A binder to the pyocin activator protein PrtN had to cope with mixed chemistry. The site combined a helix bearing small and greasy side chains, a pair of lysines, and a loop running into a strand with backbone groups available for hydrogen bonding. All structures and binding outcomes described here came from computational prediction, not experiment.

The target sequence was: MSNTFAMLLAKHKATSLSLTEVREGYFPHLKTDKSLRALITKGEIKLPTFKAHPSRVAPLRVRVEDLATYLDTQAQTAA

The starting antibody Fv was: VH: EVQLQQSGAELVRPGSSVKISCKGSGYTFTRSSMNWVKQRPGQGLEWIGQIYPESGWTNYNGKFKGKATLTADKSSSTAYMQLSSLTSEDSAVYFCASEIFTDYGSTVFWGQGTSVTVSS VL: DIVLTQSPASLTVSLGQRATISCRASESIYEFGKINLHWYQQKPGQPPKLLIYRVSNLQSGIPARFSGSGSRTDFTLTINPVEADDVATYYCQQLKDLTITFGGGTKLEIK

Folding the sequences together gives this model.
């Protein structure tokens, strides 16, 4: 487990985030949630999502663990 | 049922150290942070710091850096606080409080408190 | 650090009356779409007990006569009607910028 996961838990105080929270906090150059979702669906942003309910209309969420892994991977690639 | 069980009362001498424990049960210890809070007799609550047991990451109130050291043992679901160089100002009840995270937020549970008395 | 100032320091009310406790933060505690302002009840010899989380959300098992409100820097705990079991000290707590601070407390007594 990385310090990034602990920092994200401390920051957000939850184990998951809405797609809006992810976009505003970590992809601020994307102006709509639809844009973020499209990039995730295309595989251009490798960030797992999930739904709390098995419903077509249920909102997408991101696990903080997966966001931490994504951010750590991006830091390695950029370095 | 969530429970936090703290170790028993301590009577210690000035200049010594003490280590108190807080054992969590009924929840996922590694999806939580353990916080420690000081309360002197007749006084309010003062946050000491927190530890995230999954990673060992700690975050201290600057007032308590050098005074308190927080550790956790994941295998026993137990958090520890060591207080060093004890003075009469350290005489207080110390609470542990676990912030337990869920997908949408968190809730908090408190231990019963541990009395530390530093006798001159 | 963000300072939380509670008022009044003590409050005496009659049974069945409304009690109102104020907590003012030295700066806005809004962070990432949330306001982590909590209210606790503490009786002598006991640990604090969570009443209200994130300004206005009632903790499970807490009677609906407790409520919270407020925004940005000014927050209120309301007890209506006050019952004998409510004799306690009440604290507000905030968490912003990875720091936790408590208000100084408000003692509630019944006349």
């Amino acid at each position: 487990m990385s310090n990034t996961f602990a920092m994200l838990l401390a920051k957000h105080k939850a184990t998951s985030l809405s797609l809006t929270e992810v976009r505003e906090g970590y992809f601020p150059h994307l102006k709509t949630d639809k844009s973020l979702r499209a990039l995730i669906t295309k595989g251009e942003i490798k960030l797992p999502t999930f739904k709390a309910h098995p419903s077509r209309v249920a909102p997408l969420r991101v696990r903080v663990e997966d966001l931490a892994t994504y951010l750590d991977t991006q830091a390695q690639t950029a370095a | 049922e969530v429970q936090l069980q703290q170790s028993g009362a301590e009577l210690v001498r000035p200049g010594s150290s003490v280590k108190i424990s807080c054992k969590g049960s009924g929840y996922t210890f590694t999806r939580s942070s353990m916080n420690w809070v000081k309360q002197r007799p007749g006084q309010g609550l003062e946050w000491i710091g927190q530890i995230y047991p999954e990673s060992g990451w700690t975050n201290y109130n600057g007032k308590f850096k050098g005074k308190a050291t927080l550790t956790a043992d994941k295998s026993s679901s137990t958090a520890y606080m060591q207080l060093s160089s004890l003075t009469s100002e350290d005489s207080a009840v110390y609470f542990c409080a676990s912030e337990i995270f869920t997908d949408y937020g968190s809730t908090v549970f408190w231990g019963q408190g541990t009395s530390v008395t530093v006798s001159s | 650090d963000i300072v939380l100032t509670q008022s009044p320091a003590s409050l005496t009310v009659s049974l069945g009356q409304r009690a109102t406790i104020s907590c003012r933060a030295s700066e806005s505690i809004y962070e990432f779409g949330k306001i982590n302002l909590h209210w606790y009840q503490q009786k002598p010899g006991q640990p604090p007990k969570l009443l209200i989380y994130r300004v206005s959300n009632l903790q499970s098992g807490i009677p609906a006569r407790f409520s919270g409100s407020g925004s940005r820097t000014d927050f209120t705990l309301t007890i209506n009607p006050v019952e004998a079991d409510d004799v306690a000290t009440y604290y507000c707590q905030q968490l912003k910028d990875l720091t936790i601070t408590f208000g100084g407390g408000t003692k509630l007594e019944i006349k």

Numbering runs sequentially along each chain. H: and L: mark the antibody's heavy and light chains, and unprefixed residues belong to the target. Initially, CDR-H2 lay against the helix around A6 and A10, CDR-H3 followed K13 through S16, and the light chain met A10 through K13.

The first candidate combined H:D103Y with L:L95D and was expected to be a stronger binder. In CDR-H3, the tyrosine kept the aspartate's main-chain hydrogen bonds to T15, S16 and R61, while reaching F50 and hydrogen bonding to R63. In CDR-L3, aspartate added a salt bridge to K13, which leucine had only touched. Either change could explain the gain, and both entered the current lead.

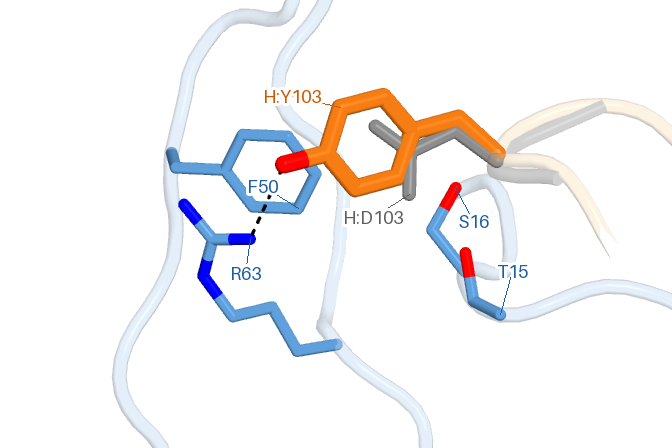
H:D103Y is shown with T15, S16, F50 and R63, with the old side chain gray, the new one orange and target residues blue. These views use one predicted model apiece and draw its polar contacts as dashes; the text goes by what most predictions agree on, which may be fewer bonds.

Pairing H:F101V with L:F32L was predicted to be harmful. The valine in CDR-H3 stayed near K13 and A14 and touched T15, but lost the ring's contact with L9. The leucine in CDR-L1 still met K11, H12 and G25, so the shortened heavy-chain residue was the likelier cause.

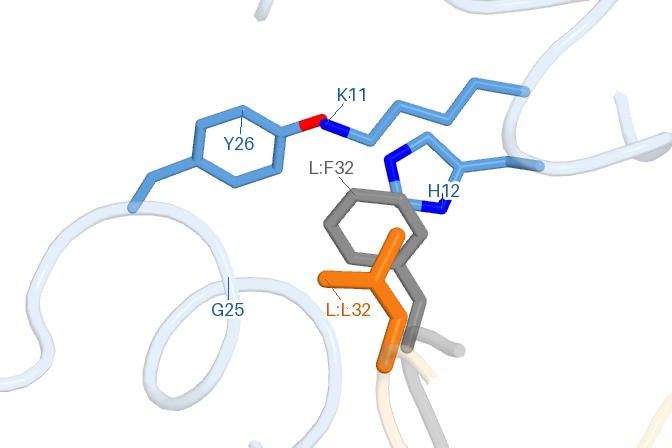
L:F32L is shown with K11, H12, G25 and Y26.

H:Y104P with L:E31P was expected to give a much weaker binder. H:Y104 had rested against A52 and R61, and L:E31 had grazed K11. The mutant could not be placed reliably on the target, leaving no new contacts to interpret. Proline restricts the backbone and lacks an amide hydrogen, so it may have distorted either loop.

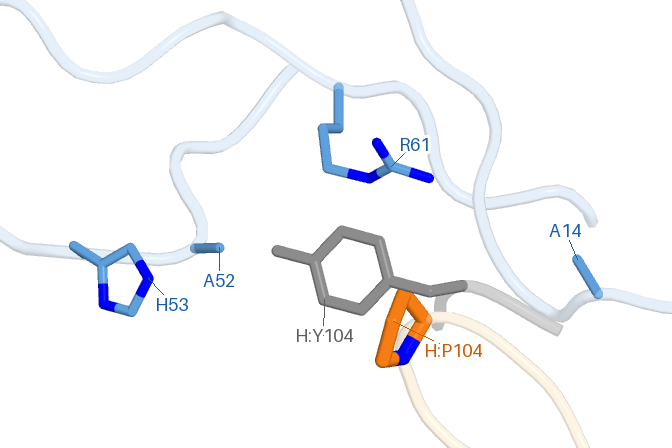
H:Y104P is shown with A14, A52, H53 and R61.

The combination of H:F101Y and L:F32N was predicted to be harmless, though no improvement. Tyrosine preserved the ring's contacts with L9, K13 and A14. Asparagine retained only H12, giving up K11 and G25, which suggested that the light-chain ring was dispensable. The current lead stayed unchanged.

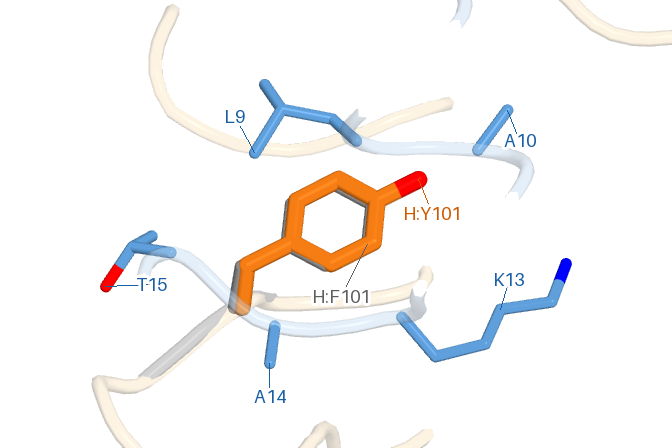
H:F101Y is shown with L9, A10, K13, A14 and T15.

A weaker binder was expected from H:S55F plus H:F101I. Isoleucine reached the same residues as H:F101. In CDR-H2, however, position 55 moved from S2 to A6, while H:Y52 lost A6 and L9 and H:W57 lost N3. The added bulk may have displaced these neighbors, although losing the flat ring at H:101 could also have mattered.

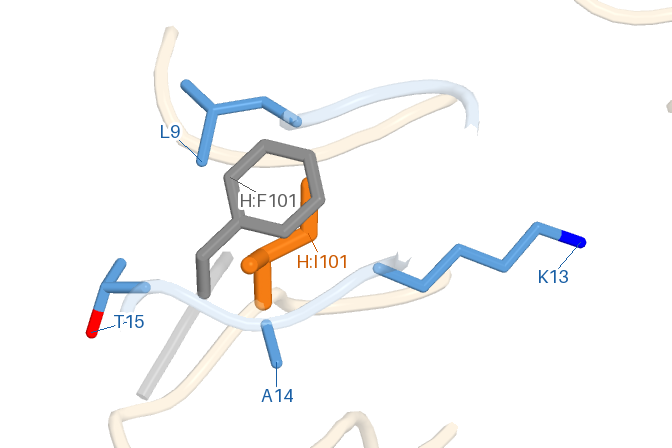
H:F101I is shown with L9, K13, A14 and T15.

H:Y103F together with L:I29L was predicted to be helpful. Removing the hydroxyl ended the hydrogen bond to R63, yet the F50 contact and main-chain bonds survived. Neither residue at L:29, in CDR-L1, steadily touched the target. Elsewhere, L:D97 gained a salt bridge to K11, and both it and L:D95 made backbone hydrogen bonds to K13. Better seating of CDR-L3 may explain the result, but neither mutation could be credited alone. Both were carried forward.

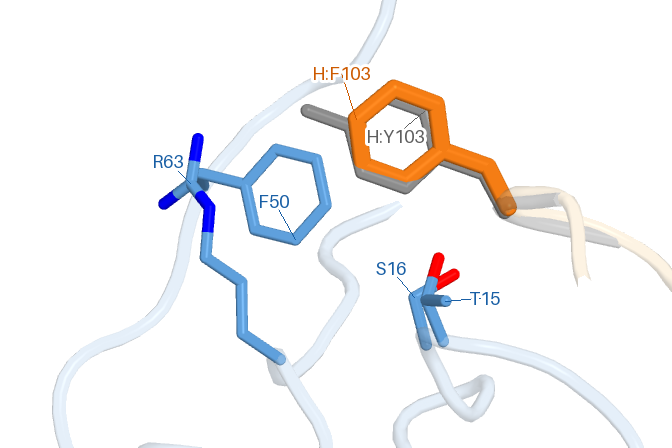
H:Y103F is shown with T15, S16, F50 and R63.

The candidate carrying L:F32M and L:D95F was expected to be a weaker binder. Methionine maintained the contacts with K11, H12 and G25. Phenylalanine at L:95 spread across A10, K11 and K13, but its backbone bond to K13 disappeared, as did L:D97's bonds to both lysines. Extra nonpolar contact seemed a poor exchange for this polar network, even with a new salt bridge from H:E99 to K13.

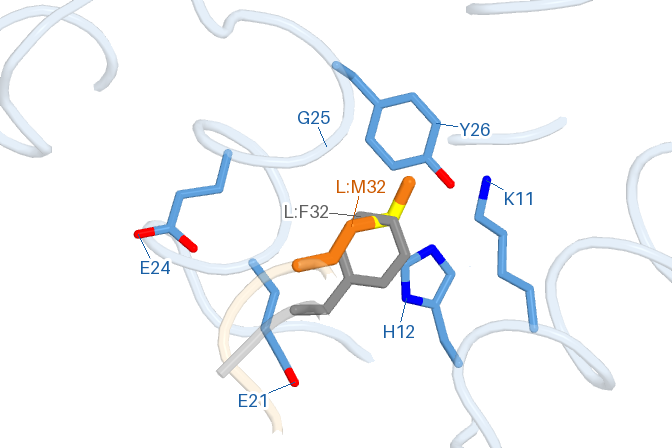
L:F32M is shown with K11, H12, E21, E24, G25 and Y26.

Introducing H:G105F and L:K96D was predicted to be harmful. Position H:105, in CDR-H3, only brushed K13 and A14 before and after, and L:96, in CDR-L3, had no persistent contact in either form. H:E99 gained a salt bridge to K13, but L:D95 and L:D97 lost their backbone bonds to it, suggesting an indirect change in loop shape.

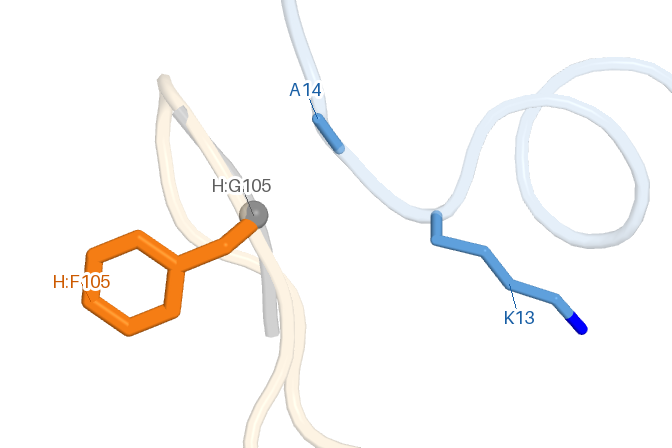
H:G105F is shown with K13 and A14.

H:E99Q with L:F32E was also expected to weaken binding. Glutamine in CDR-H3 remained marginal to K13, but removed a negative charge near that lysine. Glutamate at L:32 traded the ring's nonpolar contacts for a hydrogen bond to H12 and a place beside E21, where like charges may have repelled.

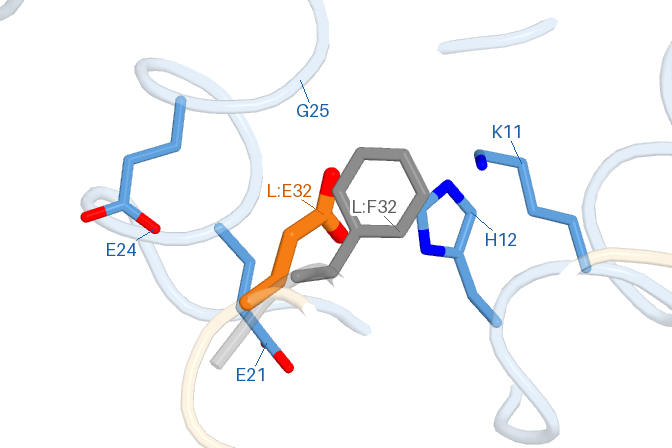
L:F32E is shown with K11, H12, E21, E24 and G25.

For H:Y104S and L:L98I, predicted binding was essentially unchanged. Serine largely withdrew from R61, while neighboring H:F103 picked up contacts with A52 and R61, perhaps compensating. Isoleucine in CDR-L3 kept A10 and K11 but lost M7. Neither mutation was retained.

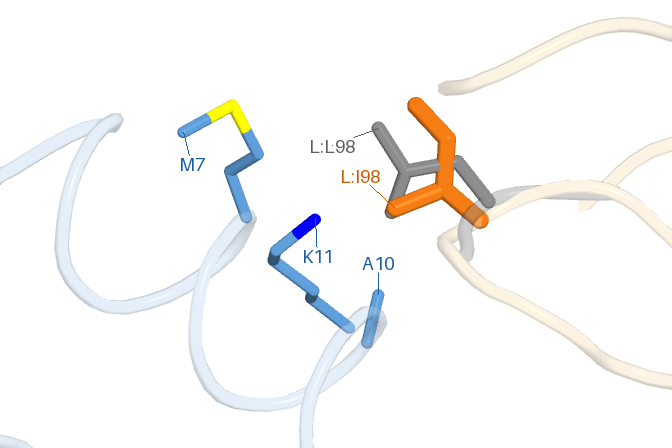
L:L98I is shown with M7, A10 and K11.

H:S33L combined with H:E54L was expected to make a stronger binder. Neither original polar residue had held a steady contact in the current lead. The leucine in CDR-H1 now reached A10, the one in CDR-H2 met M1, and H:Y52 gained F5. Together they probably covered more of the nonpolar surface at the target's N-terminal end. This candidate became the current lead.

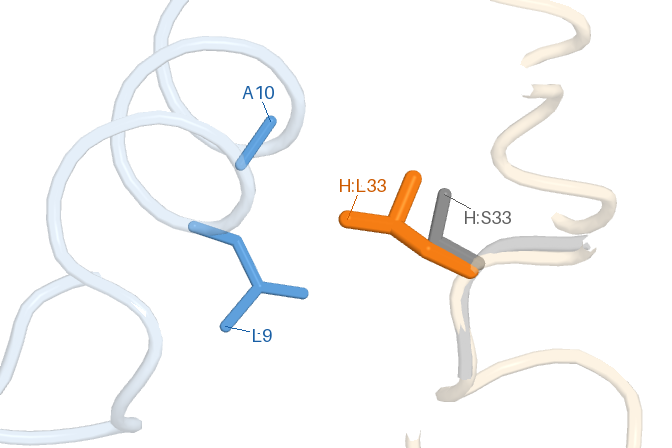
H:S33L is shown with L9 and A10.

The pair H:L54W and H:Y104A was predicted to be harmless but brought no advantage. Tryptophan touched M1 just as leucine had. Alanine kept only glancing contact with A14 and R61, and H:F103 shifted from F50 to A52. The tyrosine at H:104 again appeared replaceable, and the current lead was kept.

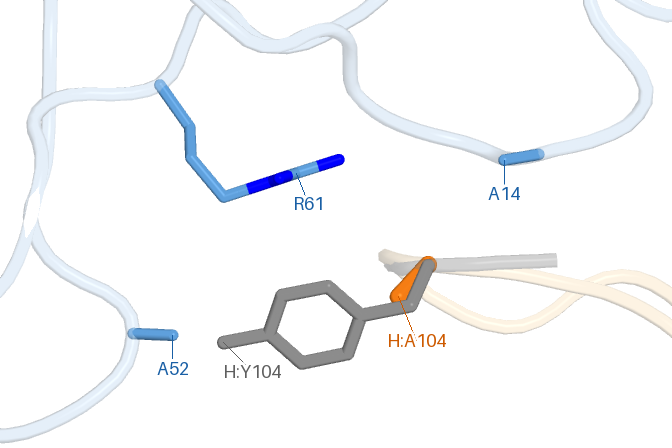
H:Y104A is shown with A14, A52 and R61.

With H:Y52V and H:T102Q, a weaker binder was expected. Valine in CDR-H2 kept A6 but could not span F5 and L9. Glutamine in CDR-H3 preserved threonine's main-chain bonds to T15, although H:F103 lost its own bond there. L:E31 also lost a salt bridge to K11, and L:D95 its backbone bond to K13, despite new heavy-chain bonds to K13. Reduced helix coverage was a plausible cause, but was not isolated.

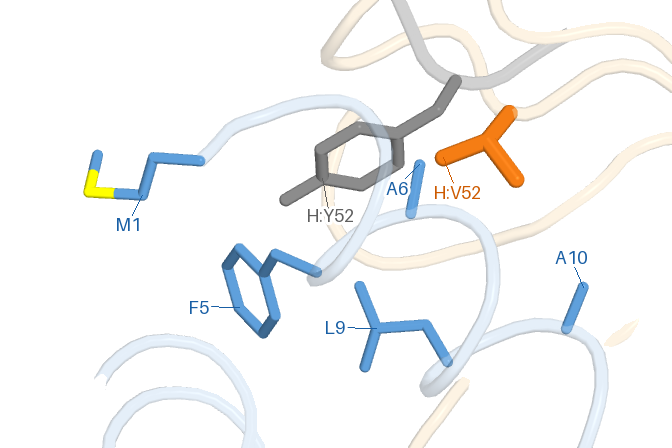
H:Y52V is shown with M1, F5, A6, L9 and A10.

H:S55G plus L:L98M made little predicted difference and was not adopted. Glycine gave up serine's faint contacts with M1, N3 and A6, while methionine covered M7, A10 and K11 as leucine had. The salt bridge from L:E31 to K11 disappeared without evident cost.

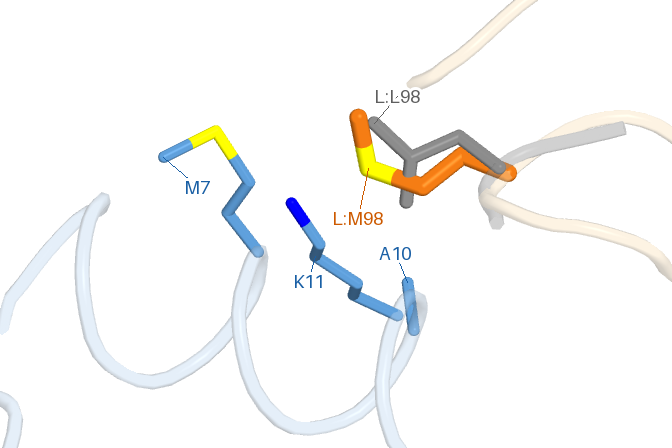
L:L98M is shown with M7, A10 and K11.

Combining H:F101Y with L:F32L was predicted to be harmless, with no gain. Tyrosine again preserved contact with L9, K13 and A14, while leucine moved away from K11, H12 and E21 to lie against E24 and G25. This tolerance supported the suspicion that valine had caused the earlier loss with L:F32L, although the background had since changed.

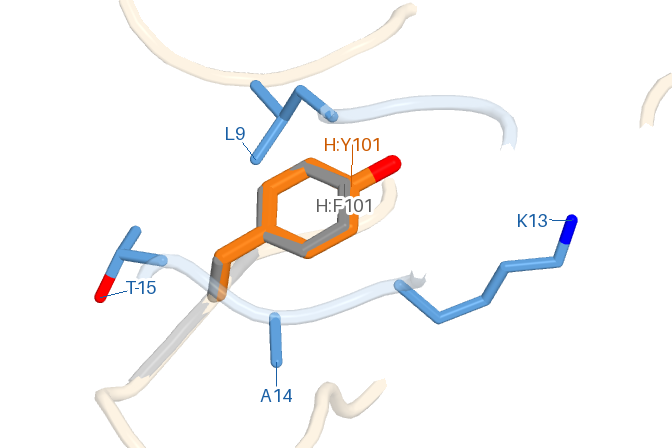
H:F101Y is shown with L9, K13, A14 and T15.

The best design therefore carried H:S33L, H:E54L, H:D103F, L:I29L and L:L95D. It was expected to be a much stronger binder than the starting antibody, and its interface was modelled with confidence.

Its sequence was: VH: EVQLQQSGAELVRPGSSVKISCKGSGYTFTRSLMNWVKQRPGQGLEWIGQIYPLSGWTNYNGKFKGKATLTADKSSSTAYMQLSSLTSEDSAVYFCASEIFTFYGSTVFWGQGTSVTVSS VL: DIVLTQSPASLTVSLGQRATISCRASESLYEFGKINLHWYQQKPGQPPKLLIYRVSNLQSGIPARFSGSGSRTDFTLTINPVEADDVATYYCQQDKDLTITFGGGTKLEIK

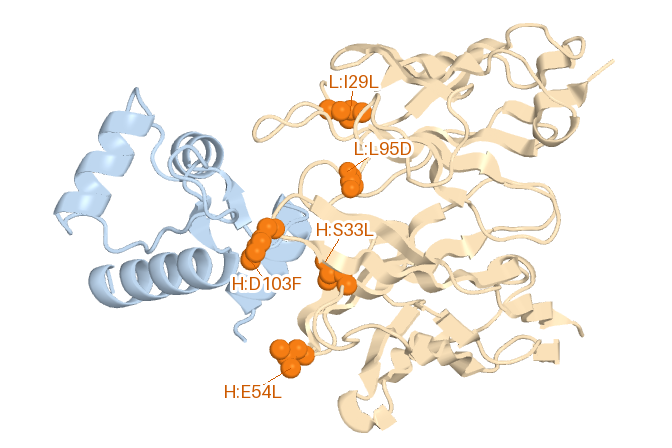
The final complex is shown with the target pale blue, the binder pale orange and side chains that differ from the start as orange spheres.

The predictions favored broad nonpolar coverage of the target's first helix and N-terminus, with rings at H:52, H:57 and H:101 and leucines at H:33 and H:54. They favored main-chain hydrogen bonds from H:102 and H:103 along T15 and S16, with an aromatic H:103 near F50, and aspartates at L:95 and L:97 facing K13 and K11. Positions H:104, L:32 and L:98 tolerated several side chains.

Because mutations came in pairs, the cautions were less certain. The predictions argued against branched aliphatic residues at H:52 or H:101, bulk at H:55, H:105 or L:95, an acid facing E21, and prolines at H:104 and L:31 together.